The target is 8-oxo-dGTP diphosphatase from Psittacicella, an enzyme that clears an oxidized nucleotide. Its binding site spans strands, helices and loops, with a hydrophobic patch flanked by charged residues.

Target sequence: MEGLPQKLENIFTNSSLSQSATSLEEQHINVVDGANPFLSQEELDNIPDHQIRHVVCGVIFNEYGQVLVSRRRAGVEYANSLEFPGGKVEHHETHEQALLREFEEEVGITVANFKPIYDQRVNGSSEPFHIYFYLIKDFFGQPYGAEGQDVFWLNVDEIDYNRFPPATQLLIQNFILTNEYLNDIYRR

Starting minibinder, 66 residues: SEREEDMLIFARVFAALQLRKLLEKYGVSDPEKIKRELREALIEFGFANQADKAVELPYTALVDDQ

Here is the predicted structure of the unmutated complex.
Amino acid sequence: MEGLPQKLENIFTNSSLSQSATSLEEQHINVVDGANPFLSQEELDNIPDHQIRHVVCGVIFNEYGQVLVSRRRAGVEYANSLEFPGGKVEHHETHEQALLREFEEEVGITVANFKPIYDQRVNGSSEPFHIYFYLIKDFFGQPYGAEGQDVFWLNVDEIDYNRFPPATQLLIQNFILTNEYLNDIYRR
Amino acid sequence: SEREEDMLIFARVFAALQLRKLLEKYGVSDPEKIKRELREALIEFGFANQADKAVELPYTALVDDQ
Repeated sequence: MEGLPQKLENIFTNSSLSQSATSLEEQHINVVDGANPFLSQEELDNIPDHQIRHVVCGVIFNEYGQVLVSRRRAGVEYANSLEFPGGKVEHHETHEQALLREFEEEVGITVANFKPIYDQRVNGSSEPFHIYFYLIKDFFGQPYGAEGQDVFWLNVDEIDYNRFPPATQLLIQNFILTNEYLNDIYRR
Repeated sequence: SEREEDMLIFARVFAALQLRKLLEKYGVSDPEKIKRELREALIEFGFANQADKAVELPYTALVDDQ
């Protein structure tokens, strides 16, 4: 071992994986020429709730303060991008049901003891969506890439913010890395 | 309580970030100094009730080199 103990290496060394990946969104031509509708935040906020795609994502921290992330598989849209596990809410399920289903499908675990902590409307690559982030405090099973993606624990300060939508960047920078969201959660 | 459990989660995230800064500043030669500095940073940030638990796992990892 050159320098750090093995457990400290696990806390700090995953940064090279996130920084080696390049966002494929930079290669997507529909945002370059301005011909595609790119909505302002006011326009996003004015979309009727039933006409916008709802998306849920879950945030799990381990005892080392690392967060669970997935990397998209090579050969799919935005391959090698990092994201929090989650997905689209289907019309027949609640947000919580979608969270449970997506974690079983993508991560191979059953999540529990979770609550919403942040939501925002954003432009997606093909359609706007309303994304909801949940803090997940318990789970059963061992996380793995159940759909063939990479799933791993990552230090929060080593996330490549350019690979995430603005709402995720705001969650990471302003709420996860500060105590502000704890105040918001416990005001209620 | 749920609030205390949630505070510990984020105290651990803060501790991991601060540990990285402390290792860049002081290296690994004095684990007890690192533990003290990390605990003080947690207390000053507002995690006084979580500081002892939040430093233990990083400190154990620092001294339990495989």

All structures and outcomes here come from computation, not from experiment. Each round makes substitutions in the parent, the best binder so far. Residues belong to the binder unless marked as the target's.

Round 1. What do p.Glu2Asp, p.Phe10Pro and p.Leu23Lys do in helix 1? Glu2 forms salt bridges with target Lys115 and Lys137, Phe10 rests on target Phe61, Leu135 and Leu182, and Leu23 has no steady partner.

Result: The set is predicted to be tolerated, without gain, so the parent stays. In a different pose, Asp2 loses both bridges, Pro10 meets target Tyr186 and Lys23 pairs with target Asp157, perhaps offsetting the losses.

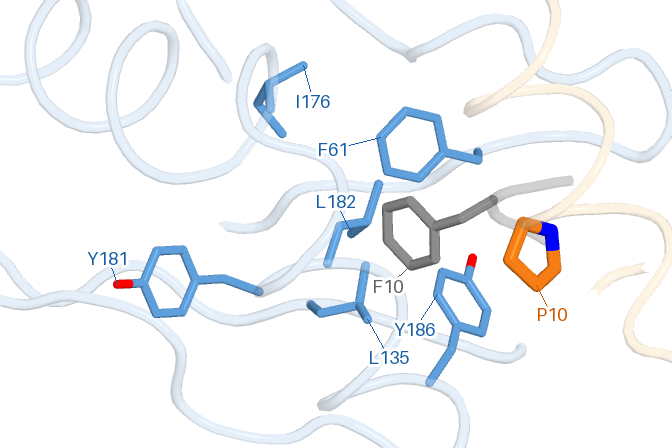
Binder p.Phe10Pro (old side chain gray, new orange) with target Phe61, Leu135 and Tyr186 (blue). Throughout, dashed lines are the polar contacts of just the one model drawn; the discussion ignores those that don't recur across predictions.

Round 2. How do p.Leu57Gln, p.Ala61Leu and p.Leu62Phe fare in helix 3? Only Leu57 has steady contacts, with target Glu63 and Tyr64.

Result: Predicted binding is weaker, and no reliable pose emerges. Lost leucine packing or added bulk could be responsible.

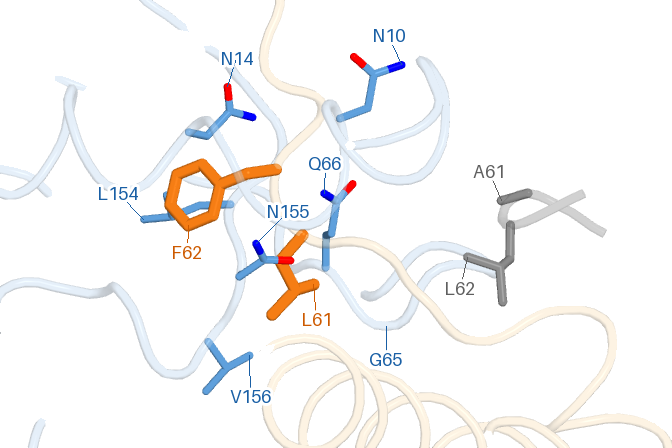
Binder p.Leu62Phe and p.Ala61Leu in the parent's pose, with target Gly65, Gln66 and Asn155.

Round 3. What follows from p.Arg12Ala, p.Phe45His and p.Phe47Val, one in each helix? Arg12 lies against target Glu63 and Phe45 against target Asn179, while Phe47 grazes target Leu182.

Result: The combination is computed to be unfavorable. The binder cannot be placed with confidence, leaving the cause unclear.

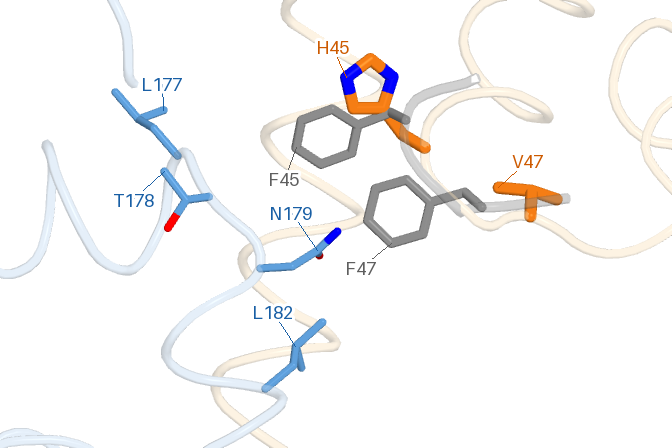
Binder p.Phe45His and p.Phe47Val in the parent's pose, with target Asn179 and Leu182.

Round 4. What happens with p.Leu17Ala in helix 1 and p.Phe45Gly in helix 2? The old side chains contact target Asp157 and Asn179, respectively.

Result: Predicted binding is stronger, and this becomes the parent. Ala17 keeps its contact, while Gly45 only brushes its partner. The pose shifts and Arg20 gains a hydrogen bond to the backbone of target Tyr64, so less bulk may let the binder settle differently.

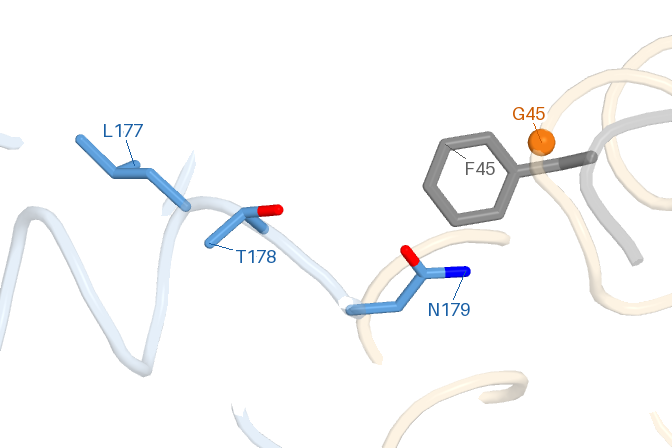
Binder p.Phe45Gly with target Leu177, Thr178 and Asn179.

Round 5. What comes of p.Met7Ile in helix 1 and p.Leu62Glu in helix 3? Met7 touches target Leu182, and Leu62 touches target Leu8.

Result: The variant is inferior by the score and lacks a dependable pose. Putting a charge at a hydrophobic contact may contribute.

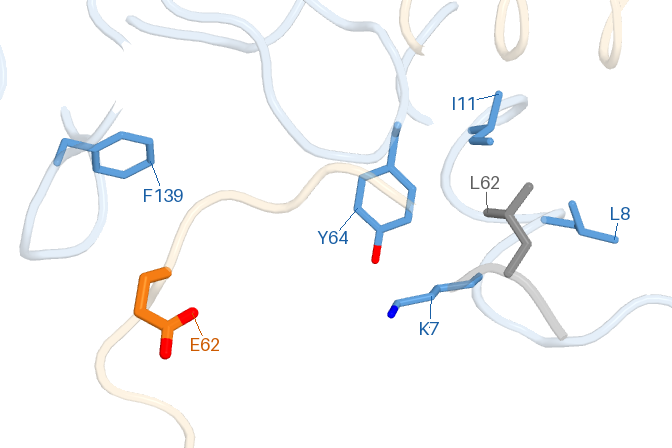
Binder p.Leu62Glu in the parent's pose, with target Leu8, Ile11 and Tyr64.

Round 6. How do p.Glu2Asp, p.Ala17Met and p.Arg20Glu fare in helix 1? Glu2 bridges the two target lysines and Ala17 touches target Asp157. Arg20 pairs with that aspartate and bonds to the backbone of target Tyr64.

Result: The set is predicted to be severely damaging. The pose is uncertain, but Glu20 plausibly repels the aspartate that arginine attracts.

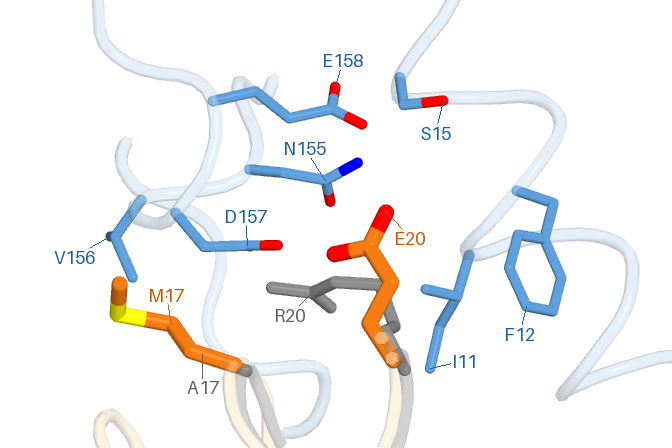
Binder p.Arg20Glu and p.Ala17Met in the parent's pose, with target Asn155, Asp157 and Glu158.

Round 7. What about p.Met7Glu, p.Ala17Val and, in helix 3, p.Asp65Ser? Met7 contacts target Leu182, Ala17 contacts target Asp157, and Asp65 skims target Gln6.

Result: This is predicted to be advantageous and is carried forward. Glu7 retains the leucine contact, Val17 adds target Val156, and Ser65 has no steady partner. Ala61 also reaches target Glu63 and Tyr64, so extra packing may explain the gain.

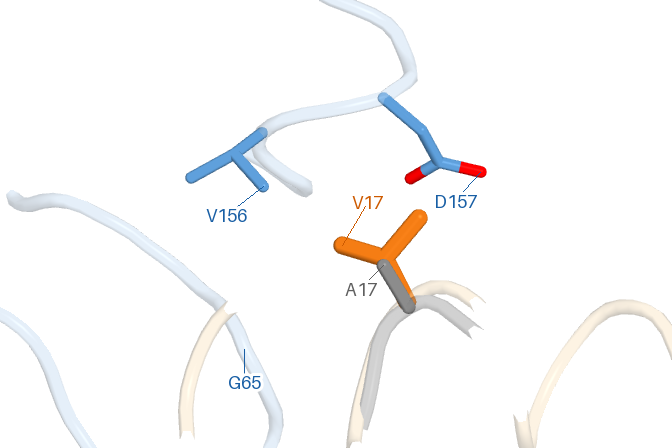
Binder p.Ala17Val with target Gly65, Val156 and Asp157.

Round 8. What do p.Glu2Asp, p.Arg3Asp and p.Ala48Glu do? Glu2 pairs with the target lysines, neighboring Arg3 engages target Asn183 and Tyr186, and Ala48 in helix 3 has no steady contact.

Result: Predicted binding is weaker. Asp2 keeps both bridges, but Asp3 and Glu48 hold no partner. The pose shifts and Asp6 also loses target Tyr186, suggesting a loosened start to helix 1.

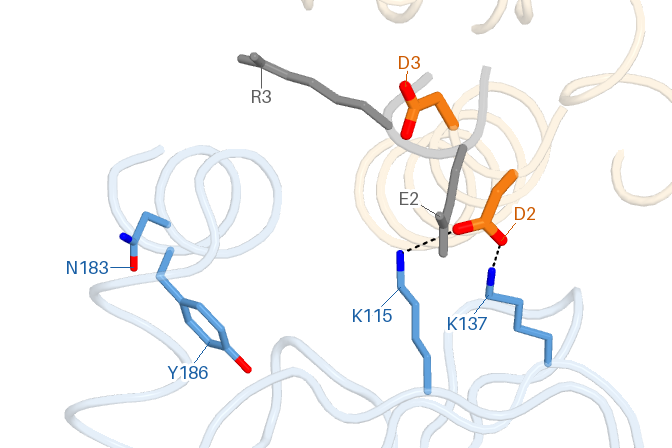
Binder p.Glu2Asp and p.Arg3Asp with target Lys115, Lys137, Asn183 and Tyr186.

Round 9. What follows from p.Asp6Trp, p.Val17Ser and p.Phe47Ile? Asp6 in helix 1 bridges both target lysines and hydrogen-bonds to target Tyr186. Val17 contacts target Val156 and Asp157, and Phe47 contacts target Asn179.

Result: The set is computed to be highly unfavorable. In a shifted pose, Trp6 meets target Leu135, Ile47 meets target Tyr181, and Ser17 makes only glancing contacts. The new packing probably cannot replace aspartate's polar network.

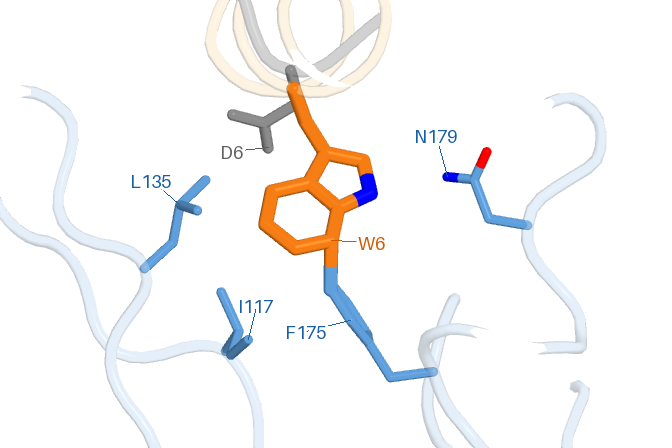
Binder p.Asp6Trp, with the parent overlaid on the new pose, beside target Ile117 and Leu135.

Round 10. What happens with p.Val17Ala, plus p.Pro58Thr and p.Ser65Asp in helix 3? Val17 sits against target Val156 and Asp157, Pro58 grazes target Glu63, and Ser65 has no steady partner.

Result: Predicted binding is much stronger, making this the parent. Ala17 keeps only target Asp157, and neither Thr58 nor Asp65 holds a contact. The contacts do not explain the gain.

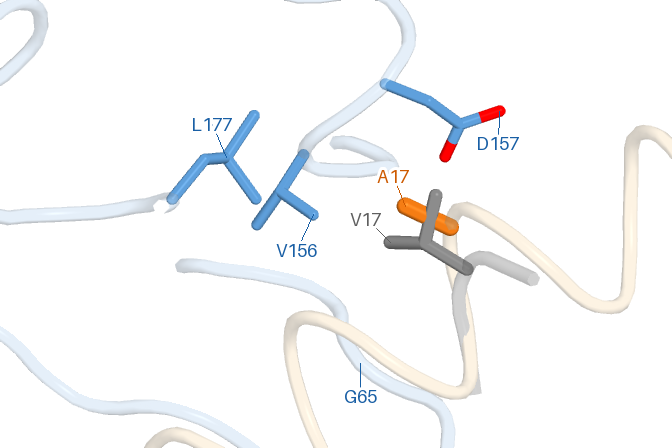
Binder p.Val17Ala with target Val156 and Asp157.

Round 11. How do p.Glu2Met, p.Phe10Thr and p.Gly46Asp fare? Glu2 bridges the target lysines, and Phe10 nestles among target Phe61, Leu135 and Tyr181. The backbone of Gly46, in a loop, bonds to target Asn179.

Result: The variant is far inferior by the score, with no trustworthy pose. Losing the charge, the aromatic ring or the loop's flexibility could each matter.

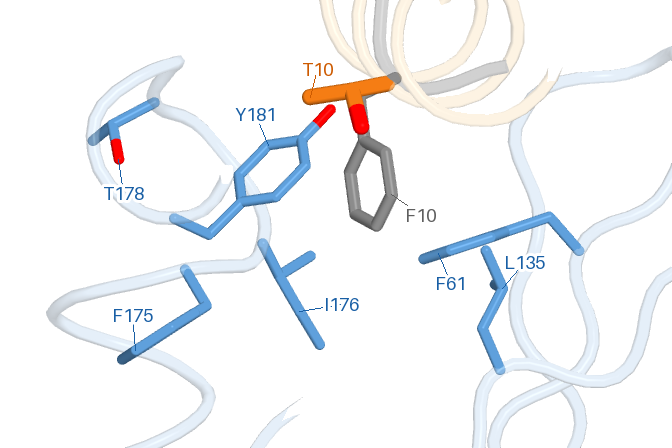
Binder p.Phe10Thr in the parent's pose, with target Phe61, Leu135 and Tyr181.

Round 12. What comes of p.Phe14Leu in helix 1 and p.Gly45His in helix 2? The old residues just reach target Leu177 and Asn179, respectively.

Result: The pair is predicted to be tolerated, ranking about level, and the parent stays. Leu14 remains marginal, while His45 makes a backbone hydrogen bond with target Asn179. Neither side chain seems central.

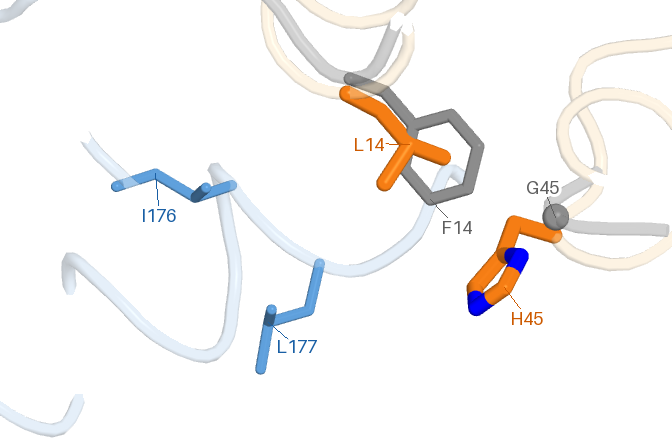
Binder p.Gly45His and p.Phe14Leu with target Ile176 and Leu177.

Round 13. What do p.Arg12Lys and p.Leu62Ala do? Arg12 brushes target Glu63, and Leu62 now leans on target Tyr64.

Result: Predicted binding is much weaker. Neither new residue holds a contact, the pose shifts, and Arg20 loses its bonds to the target backbone. Leu62 may help brace the binder against this target loop, though its effect is not isolated.

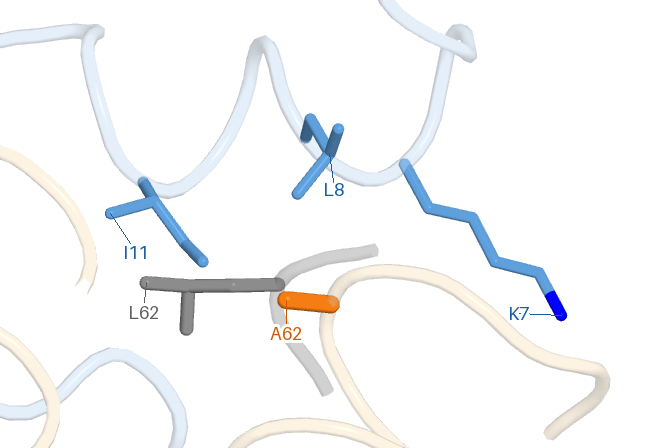
Binder p.Leu62Ala, with the parent overlaid on the new pose, beside target Lys7, Leu8 and Ile11.

Round 14. What about p.Arg3Ile, p.Asp6Arg and p.Gln66Thr? Arg3 and Asp6 contact target Tyr186, Asp6 also bridges the target lysines, and terminal Gln66 skims target Tyr64.

Result: These are predicted to be very damaging, and the pose is unresolved. Arg6 would bring positive charge to two lysines, a likely source of repulsion.

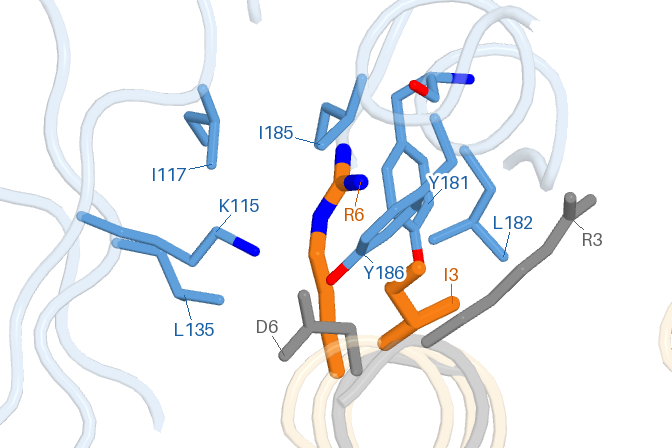
Binder p.Asp6Arg and p.Arg3Ile in the parent's pose, with target Lys115 and Tyr186.

Round 15. What follows from p.Arg20Glu and p.Ala61Leu? Arg20 pairs with target Asp157, contacts target Asn155 and bonds to the backbone of target Tyr64 and Gly65. Ala61 touches that same tyrosine.

Result: The pair is computed to be strongly unfavorable. Leu61 meets target Glu63, while Glu20 scarcely reaches target Asn155. Glutamate supplies neither arginine's positive charge nor its hydrogen-bond donors, which probably explains much of the loss.

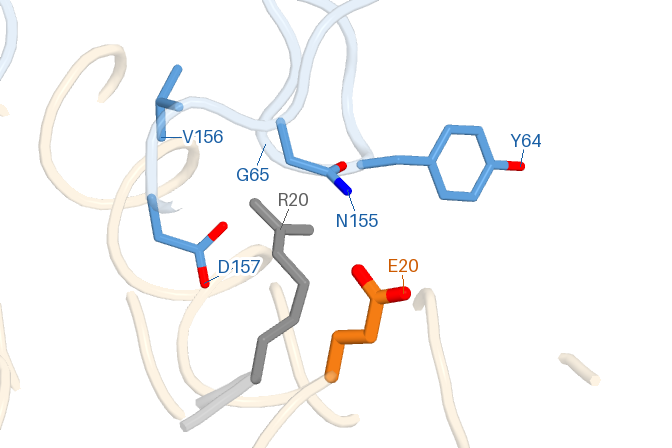
Binder p.Arg20Glu with target Tyr64, Gly65, Asn155 and Asp157.

Round 16. How do p.Phe10Leu, p.Val13Ile and p.Arg20Lys fare along helix 1? Phe10 covers the hydrophobic patch, Val13 contacts target Phe61 and Val156, and Arg20 links target Asp157, Tyr64 and Gly65.

Result: By the score, this variant is far inferior, and its placement is uncertain. Each substitution preserves chemical class, so exact shape or bonding geometry seems to matter.

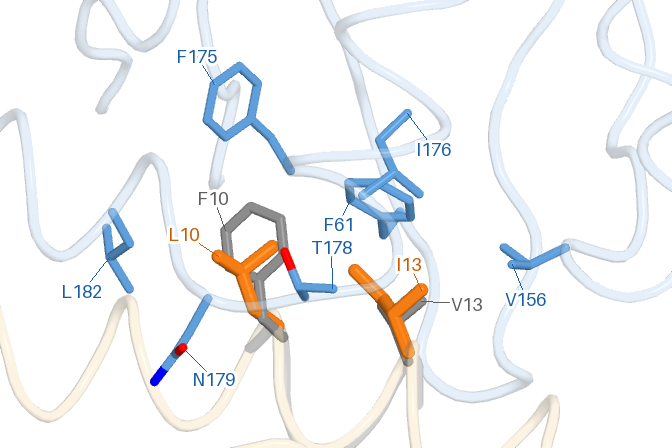
Binder p.Phe10Leu and p.Val13Ile with target Phe61 and Val156.

Round 17. What happens with p.Asp6Asn, p.Glu7Arg and p.Ala17Leu? Asp6 engages target Lys115, Lys137 and Tyr186, Glu7 touches target Leu182, and Ala17 touches target Asp157.

Result: Predicted binding is far weaker, with no convincing pose. Removing negative charge near the target lysines is a plausible cause, and bulk at position 17 may add to it.

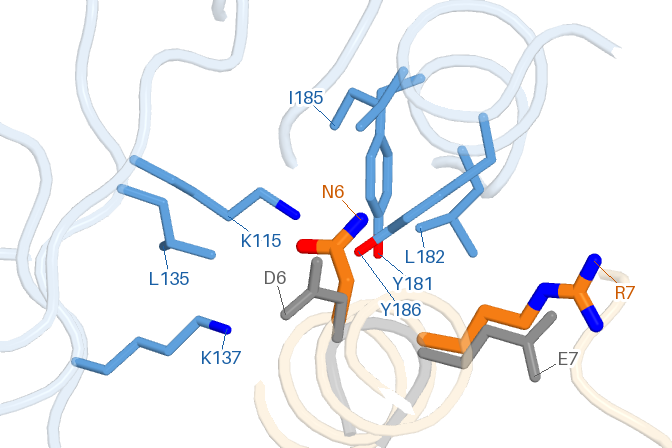
Binder p.Asp6Asn and p.Glu7Arg in the parent's pose, with target Lys115, Lys137 and Leu182.

The best design comes from round 10 and differs from the start by p.Met7Glu, p.Leu17Ala, p.Phe45Gly and p.Pro58Thr. Its predicted binding is much stronger than the starting design's, and its interface is modelled with confidence.

Final sequence: SEREEDELIFARVFAAAQLRKLLEKYGVSDPEKIKRELREALIEGGFANQADKAVELTYTALVDDQ

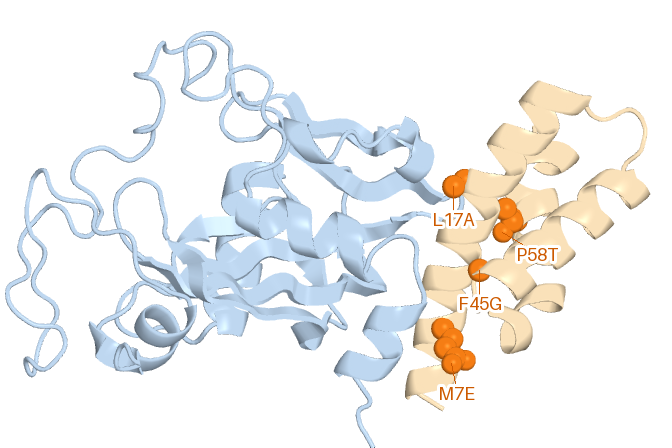
The final complex, with the target pale blue, the binder pale orange and side chains that differ from the start as orange spheres.

The predictions favor a binder whose first helix carries most of the interface. It offers acidic Glu2 and Asp6 to target Lys115 and Lys137, Arg3 to target Tyr186, and hydrophobic Phe10 and Val13 to the patch around target Phe61. Further along, Arg20 reaches both target Asp157 and the backbone of target Tyr64 and Gly65. Small nonpolar residues appear to suit position 17. In support, Gly46 and Phe47 meet target Asn179, while Ala61 and Leu62 rest on target Tyr64.

The predictions argue against removing or reversing the charges at positions 6 and 20, and against shrinking or charging Leu62. Replacing Phe10 is also risky, being tolerated only in a different pose. Because every round combines substitutions, these preferences for single positions remain inferences.